# Antibody substitutions against an ArsR-family regulator

The target is an ArsR-family transcriptional regulator from the Rhizobium/Agrobacterium group.

Target sequence: MSHENRLLILCILSEGEKTVGELEVLLQLQQAIVSQQLARLRMDNLVESRRSGRQIYYSITNPAVKELVSVLYQMYCSPAGEETTFDLRD

Starting antibody Fv: VH: EVQLLESGGGLVQPGGSLRLSCAASGFTFSKYFMSWVRQAPGKGLEWVSAIMRNIKMAYYADSVKGRFTISRDNSKNTLYLQMNSLRDEDTAVYYCAKGPNSHSVFILSDWGQGTLVTVSS VL: DIQMTQSPSSLSASVGDRVTITCQASQDIRDRLNWYQQRPGKAPKLLIFEADSLETGVPSRFSGSGSGTDFTFTISSLQPEDIATYYCQQFSSLPLTFGQGTKLEIK

Backbone model:
């Protein structure tokens, strides 16, 4: 559960910085859960935060982490050749 | 100047399929989140689907989940909506909409003029 | 789903009038609200984003305010070209939802 959410956060942040609010919407998760996962990612030095006005933005700043997430994206975030939300039901 | 041009609408029987296209120009397509929004005749706006910039993560309204597939081809500056198992309630004008290149992904800054899909026997 | 309720559903006003439209969310959405204009036969156009921020190129007679559940859209001096249906839209959670619209006519 938690590994899955942390990986999805990294996938989303590979496209650019996001606020907690944007991550809540993109992941369909509550603020407390997103904040908890971001705290764990910050403790592991995988993401950083910056304040701009009333917003706190999270990002991946380490180029090696960006490259690793980019490589893993096709395997875990968006399986090769298919949409992650695609449903084969009629 | 930003331009979004939808095409592929038409008349289809219930259970049929259509593929909508949205040709984009005047901006760097690959940097923007894209959405489809529809409007049934005489009704309000209903969000249908959205897709992230350079990854294949996609989001759908419950009413279309499993029947519609959003996709994009960044090399052709084109957004797509594959609509299968169409129903009468899918009759609407379908708009292509572009989000900003920033954190506010569900703010729809530019819209096409729409393409009409009519599902009727 | 978050329901968005606009008031009024329609109104008529004279050129130069101050026009006010309200939008109420069924739960707290902070400032995650946009306003769109749809002129007859045209696509929607973004006017206000994040409750109170004016989109580039939008005339200053348009403004927005509010937070939480109650939001207001204002036209300070109505112009003939402002004949349209106006929609609020929340982006606090999926699915994205719009208000039912407010049809504005000139007397």
């Amino acid at each position: 559960m938690s590994h899955e959410n942390r990986l999805l956060i990294l996938c989303i942040l590979s496209e650019g910085e996001k606020t907690v609010g944007e991550l809540e919407v993109l992941l369909q998760l509550q603020q407390a859960i997103v904040s908890q996962q971001l705290a764990r990612l910050r403790m592991d030095n995988l993401v950083e935060s910056r304040r701009s006005g009333r917003q706190i933005y999270y990002s991946i700043t380490n180029p090696a982490v960006k490259e690793l997430v980019s490589v893993l994206y096709q395997m875990y975030c968006s399986p090769a050749g298919e949409e992650t939300t695609f449903d084969l039901r009629d | 100047e930003v331009q979004l041009l939808e095409s592929g609408g038409g008349l289809v029987q219930p259970g049929g399929s259509l593929r909508l296209s949205c040709a984009a120009s005047g901006f760097t397509f690959s940097k923007y989140f894209m959405s489809w929004v529809r409007q049934a005749p005489g009704k309000g706006l209903e969000w249908v689907s959205a897709i992230m910039r350079n990854i294949k993560m996609a989001y759908y309204a419950d009413s279309v989940k499993g029947r519609f597939t959003i996709s994009r081809d960044n090399s052709k500056n084109t957004l797509y909506l594959q609509m299968n198992s169409l129903r009468d309630e899918d009759t609407a004008v379908y708009y292509c909409a572009k989000g900003p290149n920033s954190h506010s992904v569900f703010i729809l800054s530019d819209w096409g003029q729409g393409t009409l899909v009519t599902v009727s026997s | 789903d978050i329901q968005m309720t606009q008031s009024p559903s329609s109104l008529s006003a004279s050129v130069g009038d101050r026009v006010t439209i309200t939008c109420q969310a069924s739960q707290d959405i902070r400032d995650r609200l946009n306003w769109y204009q749809q002129r007859p036969g045209k696509a929607p156009k973004l006017l206000i984003f994040e409750a109170d921020s004016l989109e580039t190129g939008v005339p200053s007679r348009f403004s927005g305010s509010g937070s939480g559940t109650d939001f207001t859209f204002t036209i300070s001096s109505l112009q003939p070209e402002d004949i349209a249906t106006y929609y609020c839209q929340q982006f606090s959670s999926l699915p994205l939802t719009f208000g039912q619209g407010t049809k504005l006519e000139i007397k």

All structures and binding effects here are computed rather than measured, and they may be mistaken.

## Around the target's I12, E15 and E24–L26

What does H:M57P/L:R30D/L:R32M do to the starting design? (H: and L: mark the antibody's heavy and light chains, each numbered sequentially; unprefixed residues are the target's.)

It is predicted to destabilize the complex. Originally, H:M57 in CDR-H2 rests against I12, while L:R30 and L:R32 in CDR-L1 form salt bridges with E24. The variant cannot be placed reliably, so its contacts are unknown. Losing both positive charges near E24 may hurt, as may proline's constraint on the backbone. The starting design is kept.

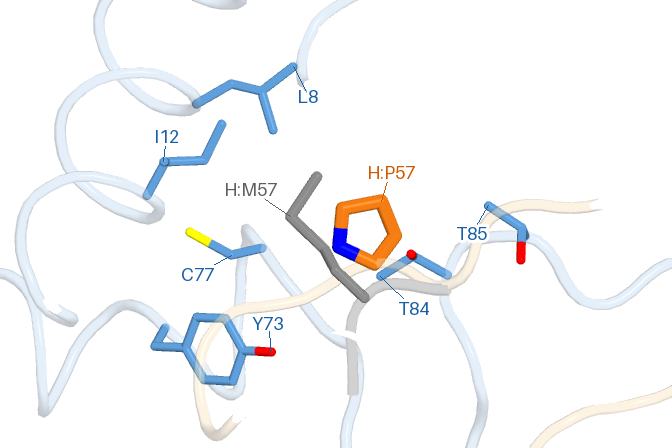
H:M57P is overlaid on the earlier pose near L8, I12 and Y73, with the old side chain gray, the new one orange and target residues blue. Each close-up shows one of several predicted models, with close polar atoms joined by dashes; the discussion ignores those that don't recur across predictions.

How does H:M57V/H:F106V/L:S93K fare?

Predicted affinity falls, and the step is discarded. H:F106 in CDR-H3 normally lies against the helical residues V25 and L26, and L:S93 grazes V25. No dependable pose emerges, but the shorter valines may reach their hydrophobic partners poorly, and lysine puts a charge near a nonpolar surface.

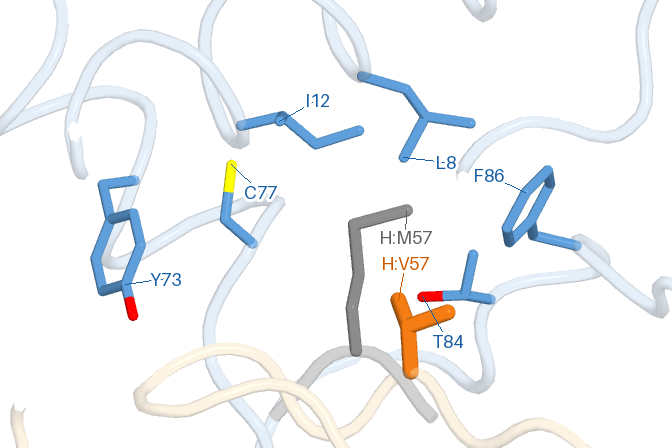
H:M57V is shown with L8, I12 and Y73.

What follows from H:Y59E/L:F91D/L:S93L?

This set is predicted to destabilize the complex and is dropped. H:Y59 in CDR-H2 leans on L26 and hydrogen-bonds to its backbone, while the two CDR-L3 residues brush V25. The variant's position is uncertain. Replacing aromatic rings with acids plausibly suits this hydrophobic patch badly.

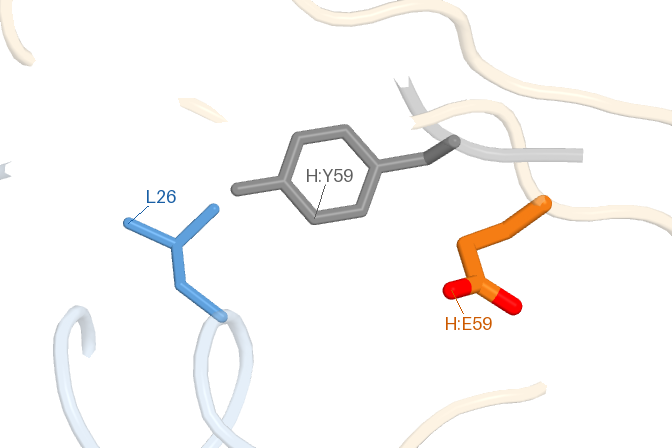
H:Y59E is shown beside L26.

Does H:F33Y/H:I55W/L:R30Y change predicted affinity?

It stays about level, so the starting design remains in place. H:Y33 skims E15 and K18, as phenylalanine did. H:W55 retains the packing against E15 and Y73 but lacks isoleucine's backbone hydrogen bond to E15. L:Y30 gives up the E24 salt bridge without finding a steady partner, and framework residue H:Y60 loses contact with T85. The contacts do not explain why these losses carry no apparent net cost.

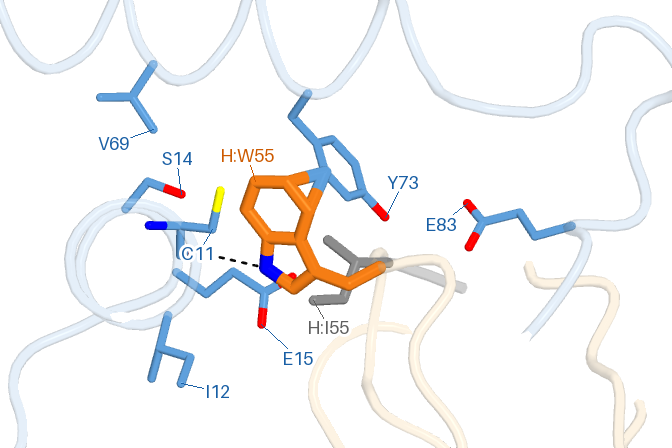
H:I55W is shown near I12, E15 and Y73, with the old binder overlaid on the new pose.

What is the effect of H:I55M/H:H103K/L:R32T?

Predicted affinity falls, and none of these is retained. In the starting design, H:I55 sits against E15 and Y73, H:H103 meets Y57, and L:R32 touches G21 while pairing with E24. Threonine cannot form that salt bridge, but without a trustworthy pose the loss cannot be assigned to one substitution.

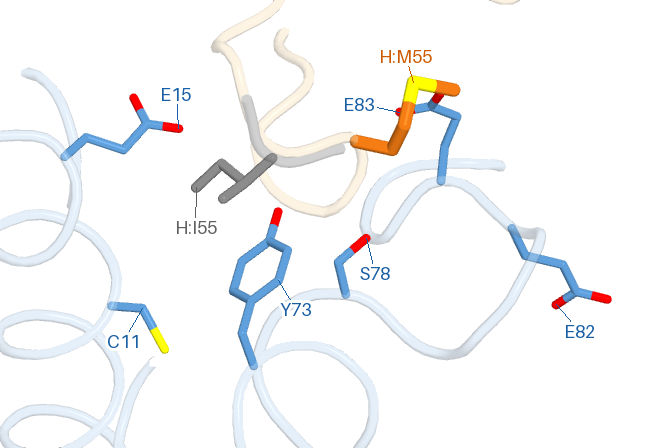
H:I55M is overlaid on the earlier pose near C11, E15 and Y73.

## The CDR3 loops and their neighbors

How does the complex respond to H:S102Y/H:F106Y/L:S93T?

The step is predicted to destabilize it and is set aside. H:S102 originally makes only glancing contact with E22, and L:S93 with V25. The model finds no convincing arrangement for the variant. Tyrosine may be too bulky at H:102, or its hydroxyl may be unwelcome where H:F106 meets V25 and L26.

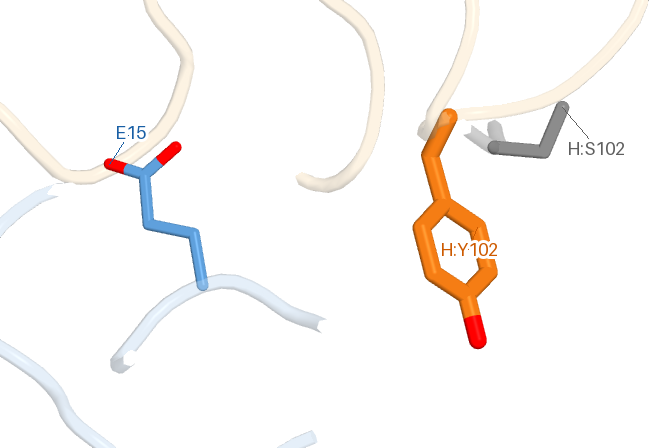
H:S102Y is shown with E15.

What about H:A58G/L:L94Q?

Predicted affinity falls, leaving the starting design ahead. H:A58 lies at the fringe, near E83 and T85, whereas L:L94 in CDR-L3 presses against V25 and Q28. The new contacts are unresolved. Glutamine may cover V25 less well than leucine, and glycine could loosen CDR-H2.

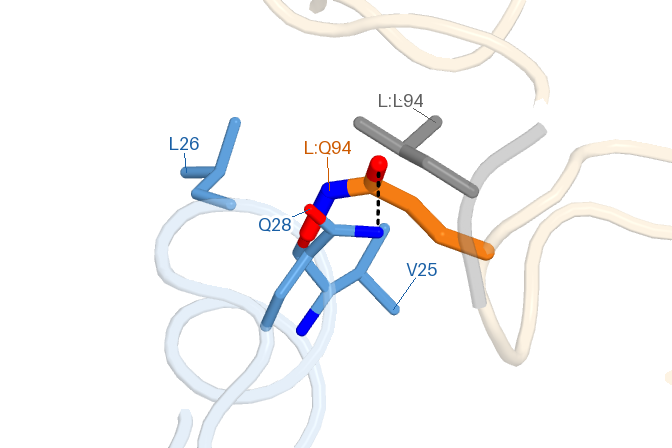
L:L94Q is shown with V25, L26 and Q28.

## CDR-H2 along E15, L26 and Y73

Where does H:K56R/H:Y59Q/H:H103Y lead?

It is predicted to destabilize the complex and is not carried forward. H:K56 hydrogen-bonds to Y73 through its backbone, which arginine could in principle also do. Glutamine, however, removes the H:Y59 ring from L26, and tyrosine enlarges the residue facing Y57. Either might matter, though no reliable pose is available to check.

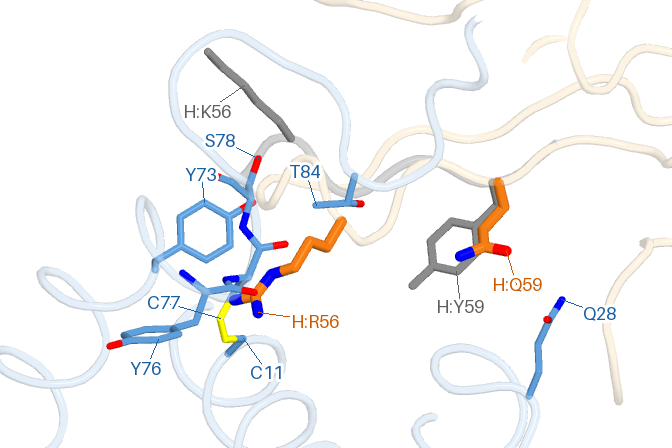
H:K56R and H:Y59Q are overlaid on the earlier pose near Q28, Y73 and C77.

What happens with H:R53G/H:N54K/H:M57R?

Predicted affinity rises, making this the best design so far. H:R53 had packing, a hydrogen bond and a salt bridge with E15, but also sat near the like-charged K18. H:G53 sheds that side chain and bonds to E15 through its backbone. H:K54 keeps asparagine's backbone bond to E15 and adds one to Y73. H:R57 trades methionine's contact with I12 for light touches on L8, L26 and P79.

The pose shifts as well: H:M52 gains packing against L26 and H:V105 against E22, while H:Y60 leaves T85. Relief of charge repulsion and a better-seated loop may outweigh the lost salt bridge, but no substitution is tested alone.

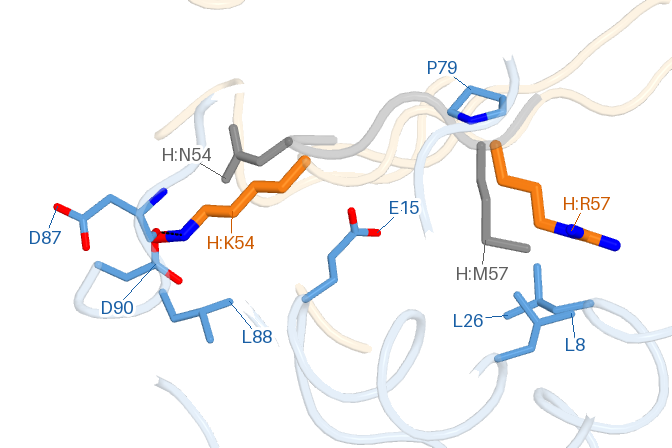
H:M57R and H:N54K are shown with L8, E15, L26 and P79.

On this new background, what does H:M52L/H:Y59I do?

Predicted affinity falls sharply, and the pair is rejected. H:M52 had spanned I12, E15 and L26, with H:Y59 also holding L26. The variant has no well-defined pose. Isoleucine cannot reproduce tyrosine's side-chain hydrogen bond, and leucine reaches less far than methionine, so either could contribute.

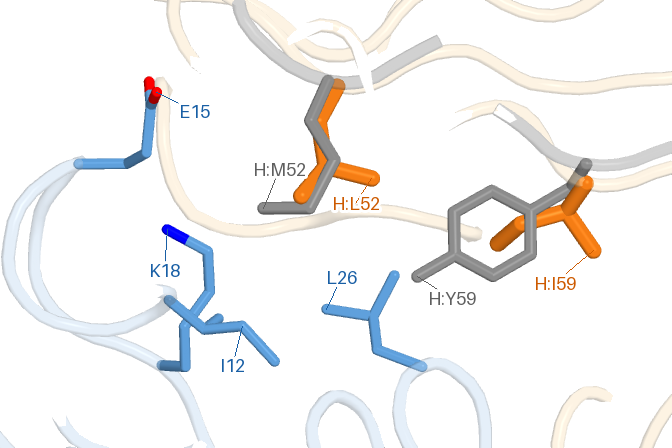
H:M52L and H:Y59I are shown with I12, E15, K18 and L26.

## The target's G16–K18 loop and its surroundings

How does H:H103S/L:F91V compare with the best design so far?

It is predicted to stabilize the complex, and both substitutions are carried forward. H:H103 lay against E17 and Y57; H:S103 instead nestles against G16 and makes a backbone hydrogen bond to K18. L:V91 only grazes V25, like the phenylalanine before it, and H:M52 loses its packing against L26. A small residue may let CDR-H3 approach the target's loop more closely, although the light-chain substitution could share the credit.

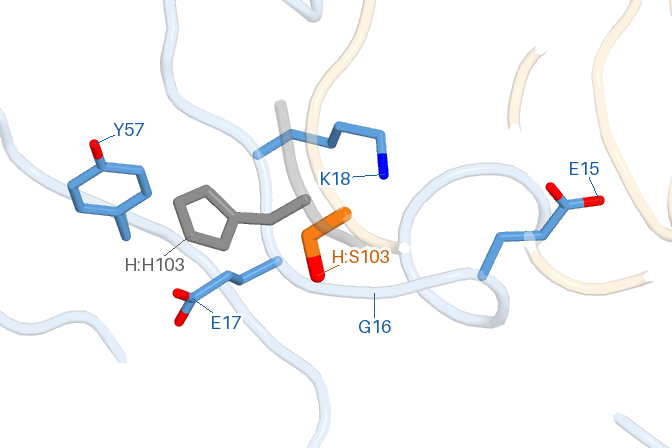
H:H103S is shown with G16, E17, K18 and Y57.

What comes of H:S103Y/H:S104D/H:F106I?

The step is predicted to destabilize the complex severely and is abandoned. No credible pose shows what replaces the old contacts. Tyrosine may crowd the loop where H:S103 bonds to K18, aspartate puts a negative charge where H:S104 brushes E22, and isoleucine removes the ring covering V25 and L26.

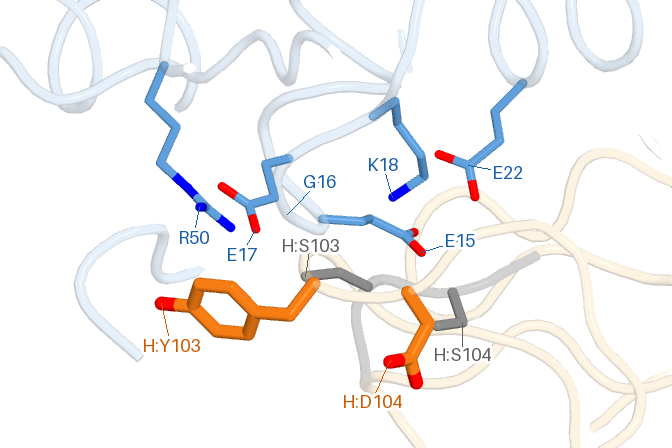
H:S103Y and H:S104D are overlaid on the earlier pose near G16, E17, K18 and E22.

Which way does H:K31S/H:M52L/L:L96I move predicted affinity?

It rises, and this becomes the best design so far. H:K31 in CDR-H1 had a marginal contact with D90, and serine has no steady partner. H:L52 lightly touches I12, E15 and L26, where methionine had packed against the first two. L:I96 skims V25 as leucine did. These contacts do not explain the gain. Still, leucine appears tolerated at H:52, which points to H:Y59I as the likelier problem in the earlier pair, though the backgrounds differ.

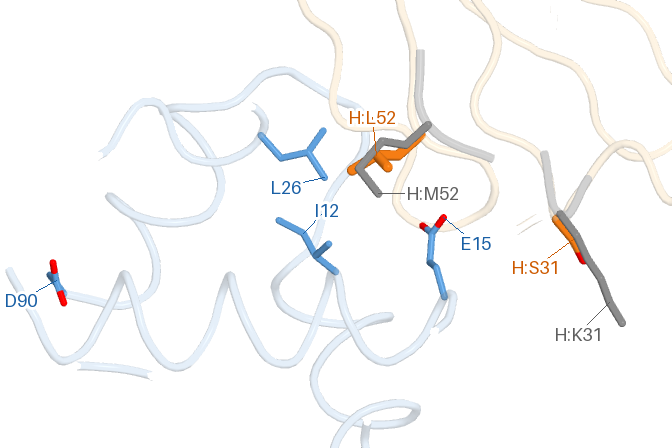
H:M52L and H:K31S are shown with I12, E15, L26 and D90.

What does H:K56I/H:S103E bring?

Predicted affinity falls steeply, so neither is kept. H:K56 had rested against P79, which isoleucine only grazes. H:E103 preserves serine's contact with E17 and backbone bond to K18, and adds packing against G16. The cost may come from placing an acid beside E17, from the diminished P79 contact, or from both.

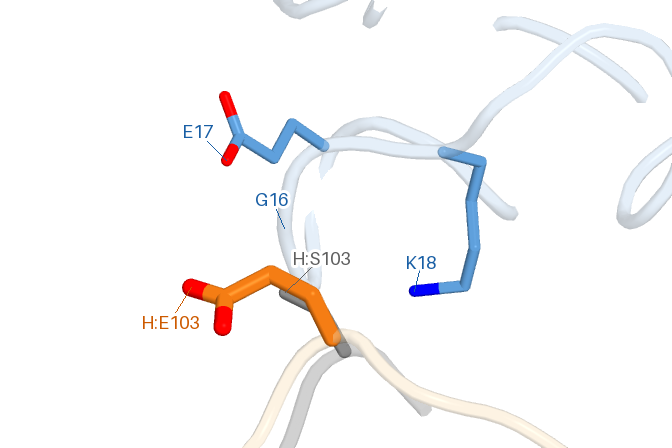
H:S103E is shown with G16, E17 and K18.

How does H:V105S/L:D31G turn out?

It is predicted to destabilize the complex and is left out. H:V105 fits against K18, E22 and L26, all of which the smaller, polar serine touches only faintly. L:D31 forms a salt bridge with R54, while glycine has no steady contact. H:L52 gains packing against L26, apparently too little to offset the losses.

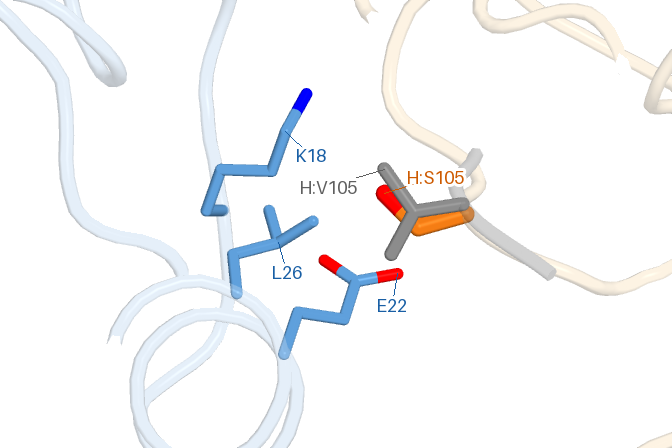
H:V105S is shown with K18, E22 and L26.

## The resulting design

The overall best design combines H:K31S/H:M52L/H:R53G/H:N54K/H:M57R/H:H103S/L:F91V/L:L96I. Its predicted affinity is far higher than the starting design's, and its modelled interface is moderately confident.

Final sequence: VH: EVQLLESGGGLVQPGGSLRLSCAASGFTFSSYFMSWVRQAPGKGLEWVSAILGKIKRAYYADSVKGRFTISRDNSKNTLYLQMNSLRDEDTAVYYCAKGPNSSSVFILSDWGQGTLVTVSS VL: DIQMTQSPSSLSASVGDRVTITCQASQDIRDRLNWYQQRPGKAPKLLIFEADSLETGVPSRFSGSGSGTDFTFTISSLQPEDIATYYCQQVSSLPITFGQGTKLEIK

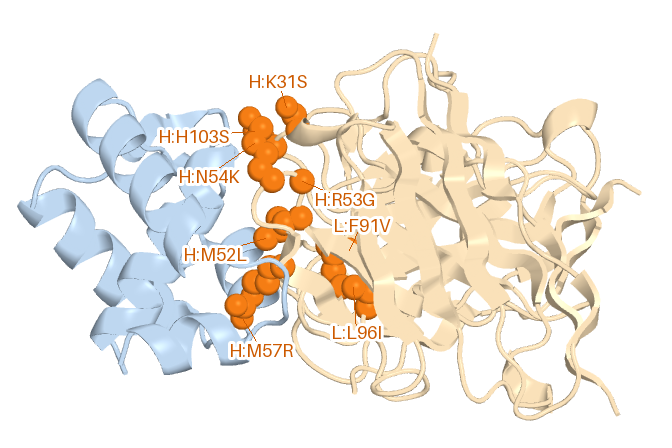
The whole final complex shows the target in pale blue, the binder in pale orange and the side chains that differ from the start as orange spheres.

## What this target wants from a binder

The predictions favor hydrophobic cover over V25 and L26, supplied by H:F33, H:Y59, H:V105, H:F106 and L:L94. Tyrosine at H:59 also offers a hydrogen bond to the L26 backbone. Every step that replaces H:Y59 or H:F106 lowers predicted affinity, though always alongside other substitutions.

At E15 and Y73, the models favor backbone hydrogen bonds from H:K54 and H:I55, next to glycine at H:53. The hydrophobic H:I55 also contacts C11, I12 and C77, while the long side chains of H:K56 and H:R57 reach P79 and L8. Against G16–K18, a small, neutral residue at H:103 fares best.

The light chain supplies complementary charges: L:R30 pairs with E24, and L:D31 and L:D52 with R54. The L:R30 bridge may be dispensable, since one step loses it with little predicted change.

Since every step combines substitutions, the cautions are inferences: avoid acids near E17 and E22, bulky residues at H:103, and smaller or more polar replacements for the side chains covering V25 and L26.